# Redesigning a nanobody against a zinc-finger protein

The target was a transcription factor zinc-finger domain-containing protein from a Gemmatimonadaceae bacterium.

Target sequence: MKSLWSAGDLVASNCPHCRKPVQARFELRTVRMPRSRLSVPNVLVDVCAICENVLGIPSQSIPQLREAGMAK

Starting nanobody, numbered sequentially rather than by an antibody scheme: QVQLQESGGGLVQAGGSLRLSCTYSGQTSTIDALGWFRQAPGKERETVATIRVRDDRTQYADAVKGRFTISRDNAKDTVYLEMNSLKPEDTAVYYCASEKLIGDFWVVNNWGQGTQVTVSS

Folding the sequences together gives this model.
Amino acid sequence: MKSLWSAGDLVASNCPHCRKPVQARFELRTVRMPRSRLSVPNVLVDVCAICENVLGIPSQSIPQLREAGMAK
Amino acid sequence: QVQLQESGGGLVQAGGSLRLSCTYSGQTSTIDALGWFRQAPGKERETVATIRVRDDRTQYADAVKGRFTISRDNAKDTVYLEMNSLKPEDTAVYYCASEKLIGDFWVVNNWGQGTQVTVSS
Repeated sequence: MKSLWSAGDLVASNCPHCRKPVQARFELRTVRMPRSRLSVPNVLVDVCAICENVLGIPSQSIPQLREAGMAK
Repeated sequence: QVQLQESGGGLVQAGGSLRLSCTYSGQTSTIDALGWFRQAPGKERETVATIRVRDDRTQYADAVKGRFTISRDNAKDTVYLEMNSLKPEDTAVYYCASEKLIGDFWVVNNWGQGTQVTVSS
């Protein structure tokens, strides 16, 4: 049982940009807060392993982002 | 994939002006916002200005408001940063970036290679 994802991990997914099933790779990316000048580096997101477009933010990353946004 | 290429950097005296350009190509329909970021030696990369593709709404860091203008030319797939009244503290590598909106958050999808801006006193 996998409790948390790490950078480099792979999962089966679908890519709307490649329009086919793909593997998604977890990577660290910079996230900019919606109403703040704050950028949060090193946030785990998942990307398409073929085209490298961001596909989503896993639920484990959301508390970090909400906490950063509330500090404004 | 989106490819980003910056140009227009250089050496300029304080009080001077520069215009940076960034051409973007590839899967450009994946771009929800474009931005300029900068990184000075020994410092973390920081947001300078962003422009939302849907409606051209802009945001600026406090340090550059009134001096810098982000704009884009959709026909040329190019985003610009007009920098006026430059100060030595503006010295940095400037990066163009594409962003995707995921939920309520802007995620940097792609980075350019960077262009150096040096402002001498």

All structures were computed models, and the binding outcomes drawn from them were predictions, not measurements.

## CDR1, CDR2 and the edge of CDR3

It was through T30W that the binder was first modified, and its predicted affinity held about steady. In CDR1, threonine had rested against the target's H17 and N53, whereas tryptophan touched only H17. The large ring brought no evident benefit, so the starting nanobody remained the template, the best design so far and the basis for the next.

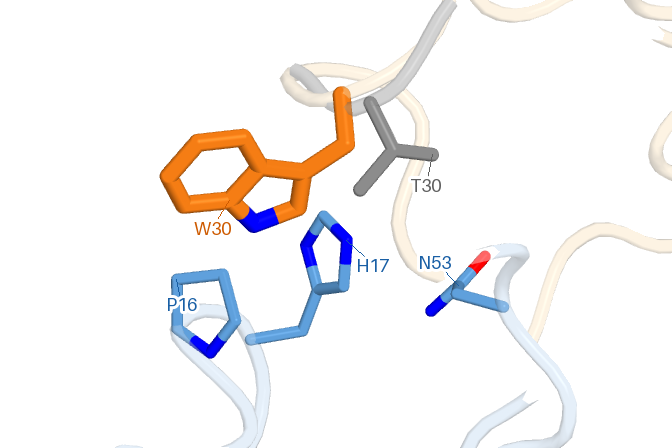
T30W beside target P16, H17 and N53, with the old side chain in gray, the new one in orange and target residues in blue. Here and below, any dashes link polar atoms that lie close in one sampled model; only those that persist from model to model count as bonds in the text.

When it came to T50S + D104Y, predicted binding got better. In CDR2, serine kept threonine's packing against target R32 and added a hydrogen bond to it. Binder E99 also settled against that arginine, while framework T47 lost its hydrogen bond to target S39. Position 104 in CDR3 only grazed target P34, before and after. Closer engagement of R32 was a plausible cause, although this design could not separate the two substitutions. Both entered the template.

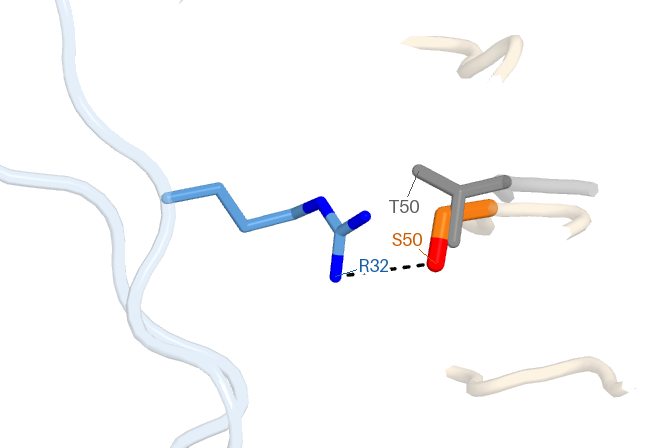
T50S beside target R32.

## CDR3 and the target's strands and loops

The V108D + N109Q variant looked, in the prediction, like a far worse binder than the template. V108 had hydrogen-bonded through its backbone to target R29 and T30, with its side chain against T30. N109 had bonded to target R29, N53 and the backbone of V54. The variant could not be placed reliably on the target, leaving its contacts unknown, and it was discarded.

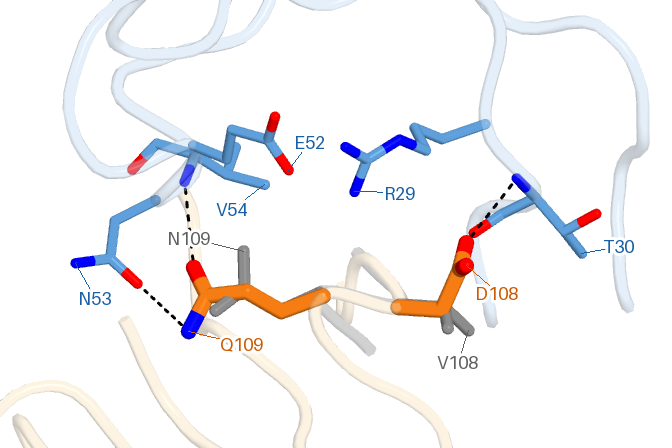
V108D + N109Q with target R29, T30, E52, N53 and V54.

Were the binder to take on N109D, the model indicated, the result would be a large loss of binding. Aspartate kept the backbone hydrogen bond to target R29 and added a salt bridge, but lost the bonds to target N53 and V54. Binder Q1 also left target C51. Asparagine's amide can donate hydrogen bonds and a carboxylate cannot, which probably cost more than the charge pair returned. The template kept N109.

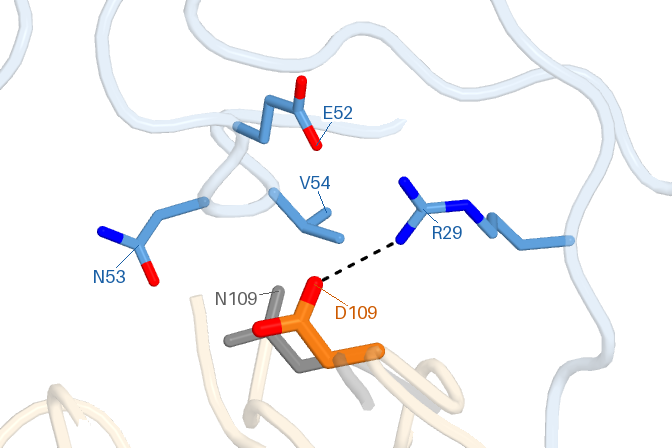
N109D among target R29, E52, N53 and V54.

When introduced into the template, K100E + W106F improved predicted binding. Glutamate preserved lysine's hydrogen bond to target H17 and packed against target V54 instead of bonding to its backbone. Phenylalanine, like tryptophan, lay against target R32 and paired with its backbone, so a smaller ring appeared sufficient. Binder T30 and N109 gained packing against target N53, and N109 now bonded to target R29 through its side chain instead of its backbone. Neither substitution could be credited alone, and both were carried forward.

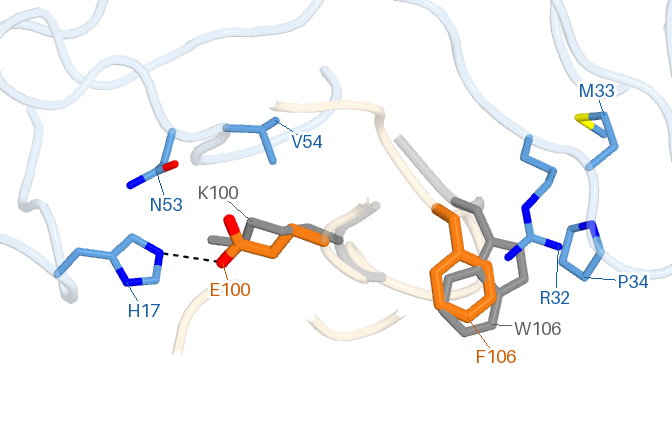
K100E + W106F with target H17, R32, P34 and V54.

With Y104D the binder regained its original aspartate, and its predicted affinity rose. Either residue merely brushed target P34, so the contacts did not explain the gain. In hindsight, T50S had probably been the useful half of the earlier pair, though the surrounding sequence had since changed. This design became the template.

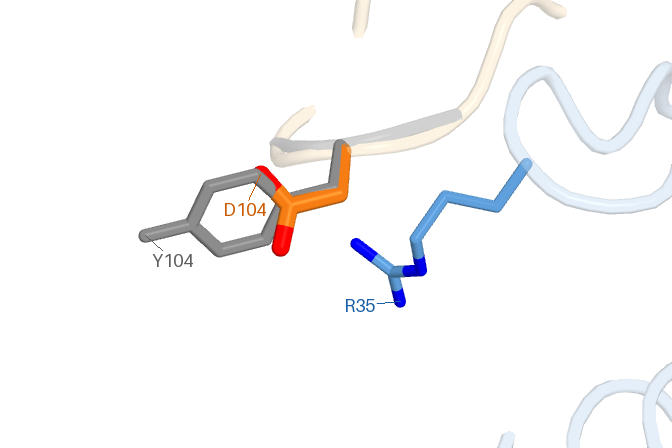
Y104D near target R35.

As for N109S, modelled binding got worse. Asparagine had hydrogen-bonded to target R29, N53 and V54, but serine scarcely reached R29 and V54. Binder E100 gained contacts with target N53 and the V54 backbone while giving up its bond to H17. Serine was apparently too short to replace the amide, and the template was unchanged.

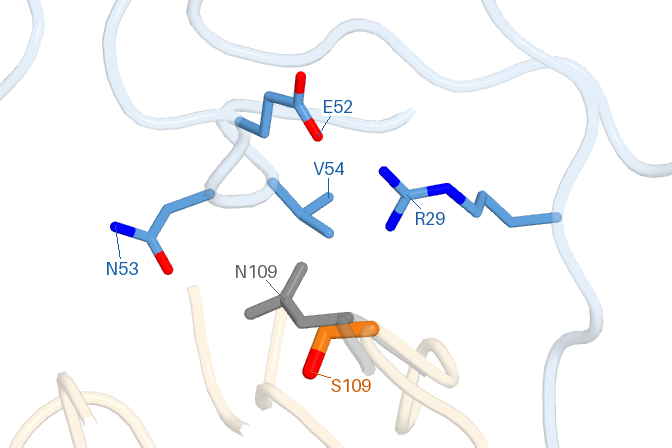
N109S among target R29, E52, N53 and V54.

The V108L variant looked like a much poorer binder than the template in the model, and no dependable binding arrangement emerged. Valine branches close to the backbone and favors an extended chain, which may have supported its backbone bonds to target R29 and T30. Leucine, though also hydrophobic, is longer and may have fitted badly against T30. Valine was retained.

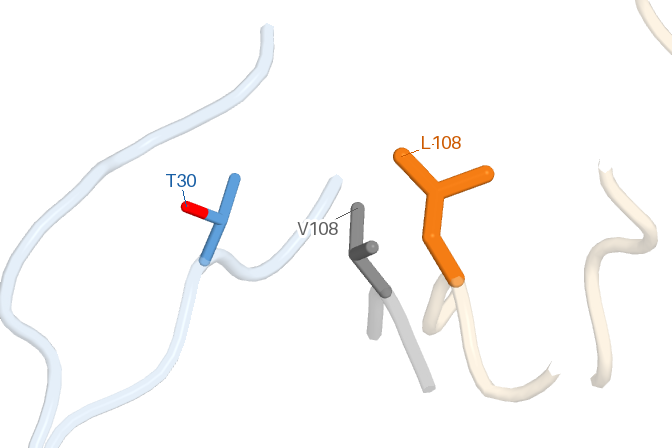
V108L beside target T30.

## Around target R32 and N53

Had the binder taken on T30L + F106D, the expected result would have been a severe loss of binding. Binder T30 had touched target H17 and N53, while the F106 ring had covered target R32 and P34. An aspartate near arginine might seem attractive, but it offers little surface for packing. With no trustworthy model of the complex, neither substitution could be singled out, and neither was kept.

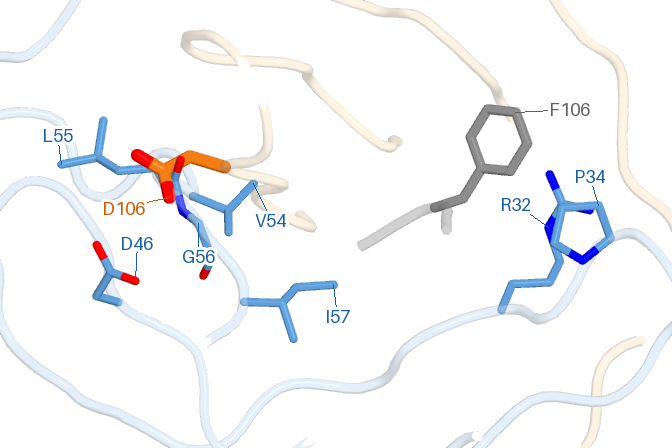
F106D, with the variant laid onto the earlier design's pose, shown with target residues including R32 and P34.

Introduced alone, F106E greatly impaired predicted binding. The binder shifted, and glutamate formed a salt bridge with target R35 in place of the backbone pairing with R32 and the packing on R32 and P34. Binder Q1 and Q27 lost their hydrogen bonds to target C51, E52 and N53 and moved toward H17. The aromatic ring seemed to help hold CDR3 in register, and it stayed in the template.

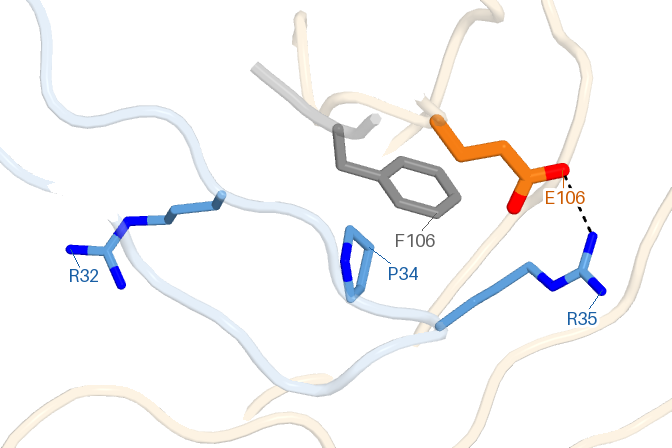
F106E with target R32, P34 and R35.

The binder was next modified through T30Q + D104F, and its computed affinity fell sharply. Glutamine added hydrogen bonds to target H17 and N53, while phenylalanine, like aspartate, hardly met target P34. However, binder N109 lost its bond to N53, E100 its packing on target V54, and Q1 its bond to target E52. Glutamine may have competed for N53, or removing D104 may have been costly. The pair was dropped.

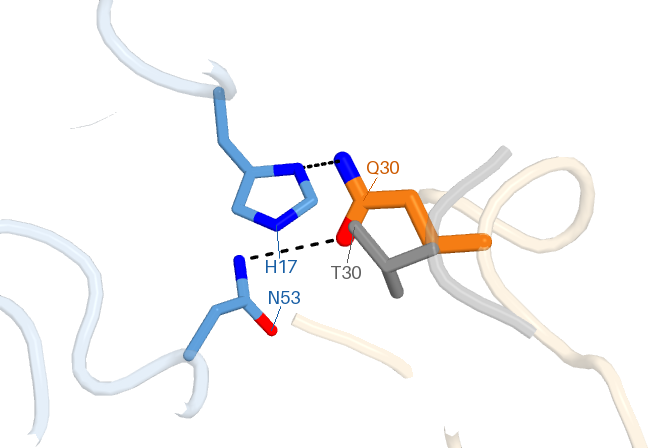
T30Q beside target H17 and N53.

When it came to N109Q alone, predicted binding got far worse. Glutamine still bonded to the backbone of target V54 and packed against N53, but no longer hydrogen-bonded to R29 or N53. Binder Q27 and T30 also lost contacts with N53, as did E100 with V54. One extra methylene apparently misplaced the amide and disturbed its neighbors, so asparagine remained.

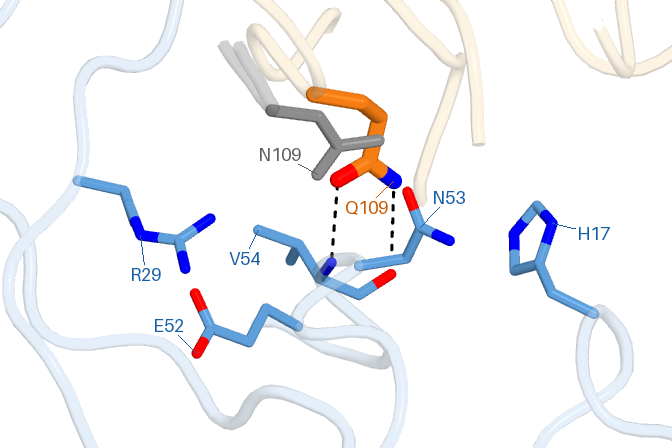
N109Q among target H17, R29, E52, N53 and V54.

## CDR2 and the hydrophobic patch

The Q59D + F106Q variant was predicted to be a far weaker binder than the template. In CDR2, Q59 had hydrogen-bonded to target R32 and the backbone of P34, the same residues that F106 covered. The variant found no convincing position on the target. Losing the ring and shortening residue 59 could each have contributed, and neither substitution was adopted.

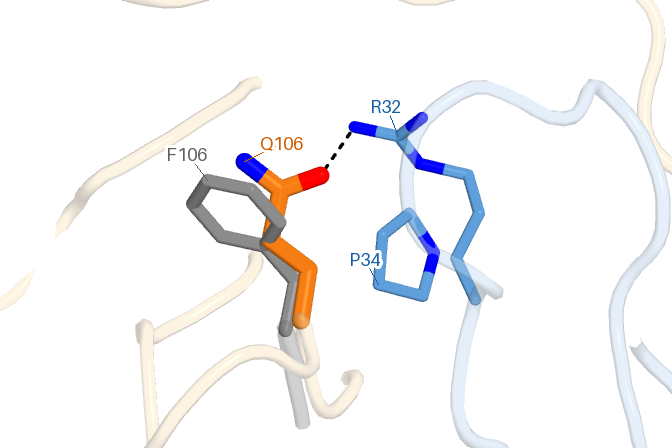
F106Q beside target R32 and P34.

Were the binder to carry T30N + S50K, the prediction was a large loss of binding. Asparagine made no stable target contact, and lysine replaced serine's hydrogen bond and packing with a positive charge close to target R32. The binder shifted, breaking the bonds from its Q1 and Q27 to target C51, E52 and N53. Charge repulsion was a likely contributor, though it was not isolated. The template stood.

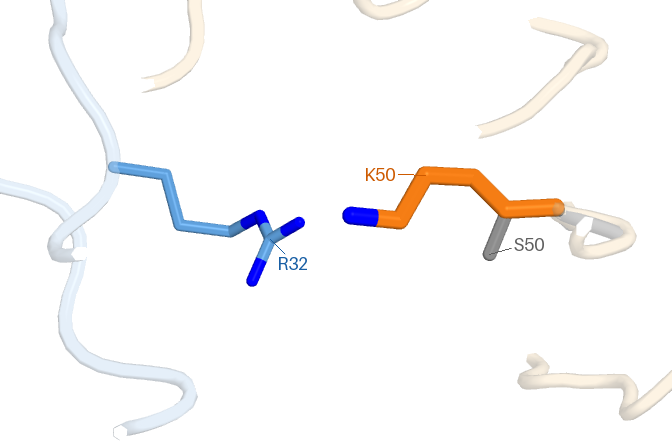
S50K beside target R32, with the old binder laid onto the new pose.

When placed in the template, V107W severely impaired modelled binding. This CDR3 valine had nestled against target R29, V54 and I57. The tryptophan variant could not be positioned with confidence, possibly because its ring was too bulky for that space, and it was set aside.

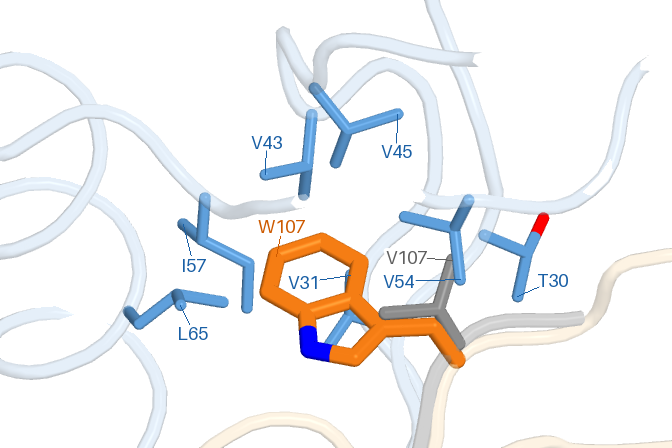
V107W, with the variant laid onto the earlier design's pose, among target residues including V31, V45, V54 and I57.

It was through A33D + Q59R that the binder was then altered, and its predicted affinity fell. In CDR1, aspartate made a salt bridge with target R32, which alanine had hardly reached. Arginine at 59, however, lost glutamine's hydrogen bonds to target R32 and P34, and binder S50 lost its hold on R32. The new charge pair apparently did not repay those losses, and the design was not kept.

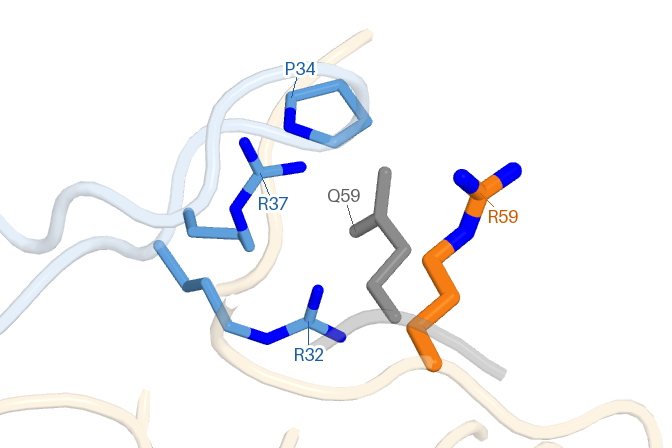
Q59R with target R32, P34 and R37.

## The whole interface

The best design carried T50S + K100E + W106F. It was predicted to bind far better than the starting nanobody, and its interface was modelled with confidence.

Final sequence: QVQLQESGGGLVQAGGSLRLSCTYSGQTSTIDALGWFRQAPGKERETVASIRVRDDRTQYADAVKGRFTISRDNAKDTVYLEMNSLKPEDTAVYYCASEELIGDFFVVNNWGQGTQVTVSS

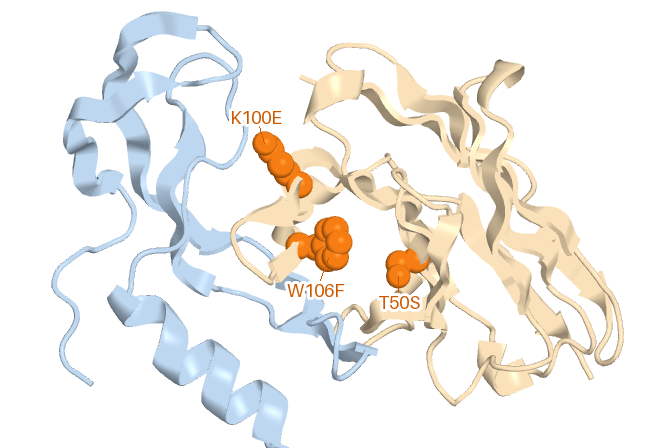
The final complex, with the target in pale blue, the binder in pale orange and side chains that differ from the start as orange spheres.

The predictions favored an interface carried mainly by CDR3. Binder I102 and F105, which were never varied, joined V107 in covering hydrophobic target residues, including V31, M33, V54, I57 and L65. The preferred residues were an aromatic at 106, compact valines at 107 and 108, and asparagine at 109, where both length and hydrogen-bond donation seemed to matter. Glutamate at 100 was favored in combination with F106, and aspartate outperformed tyrosine at 104 despite making little contact.

Around target R32, the models favored a small hydroxyl side chain at binder position 50 and glutamine at 59, alongside the salt bridge from E99. They argued against designs with positive charge at 50 or 59, polar replacements for the ring at 106, extra bulk at 107 or 108, and new salt bridges made at the expense of existing hydrogen bonds and packing.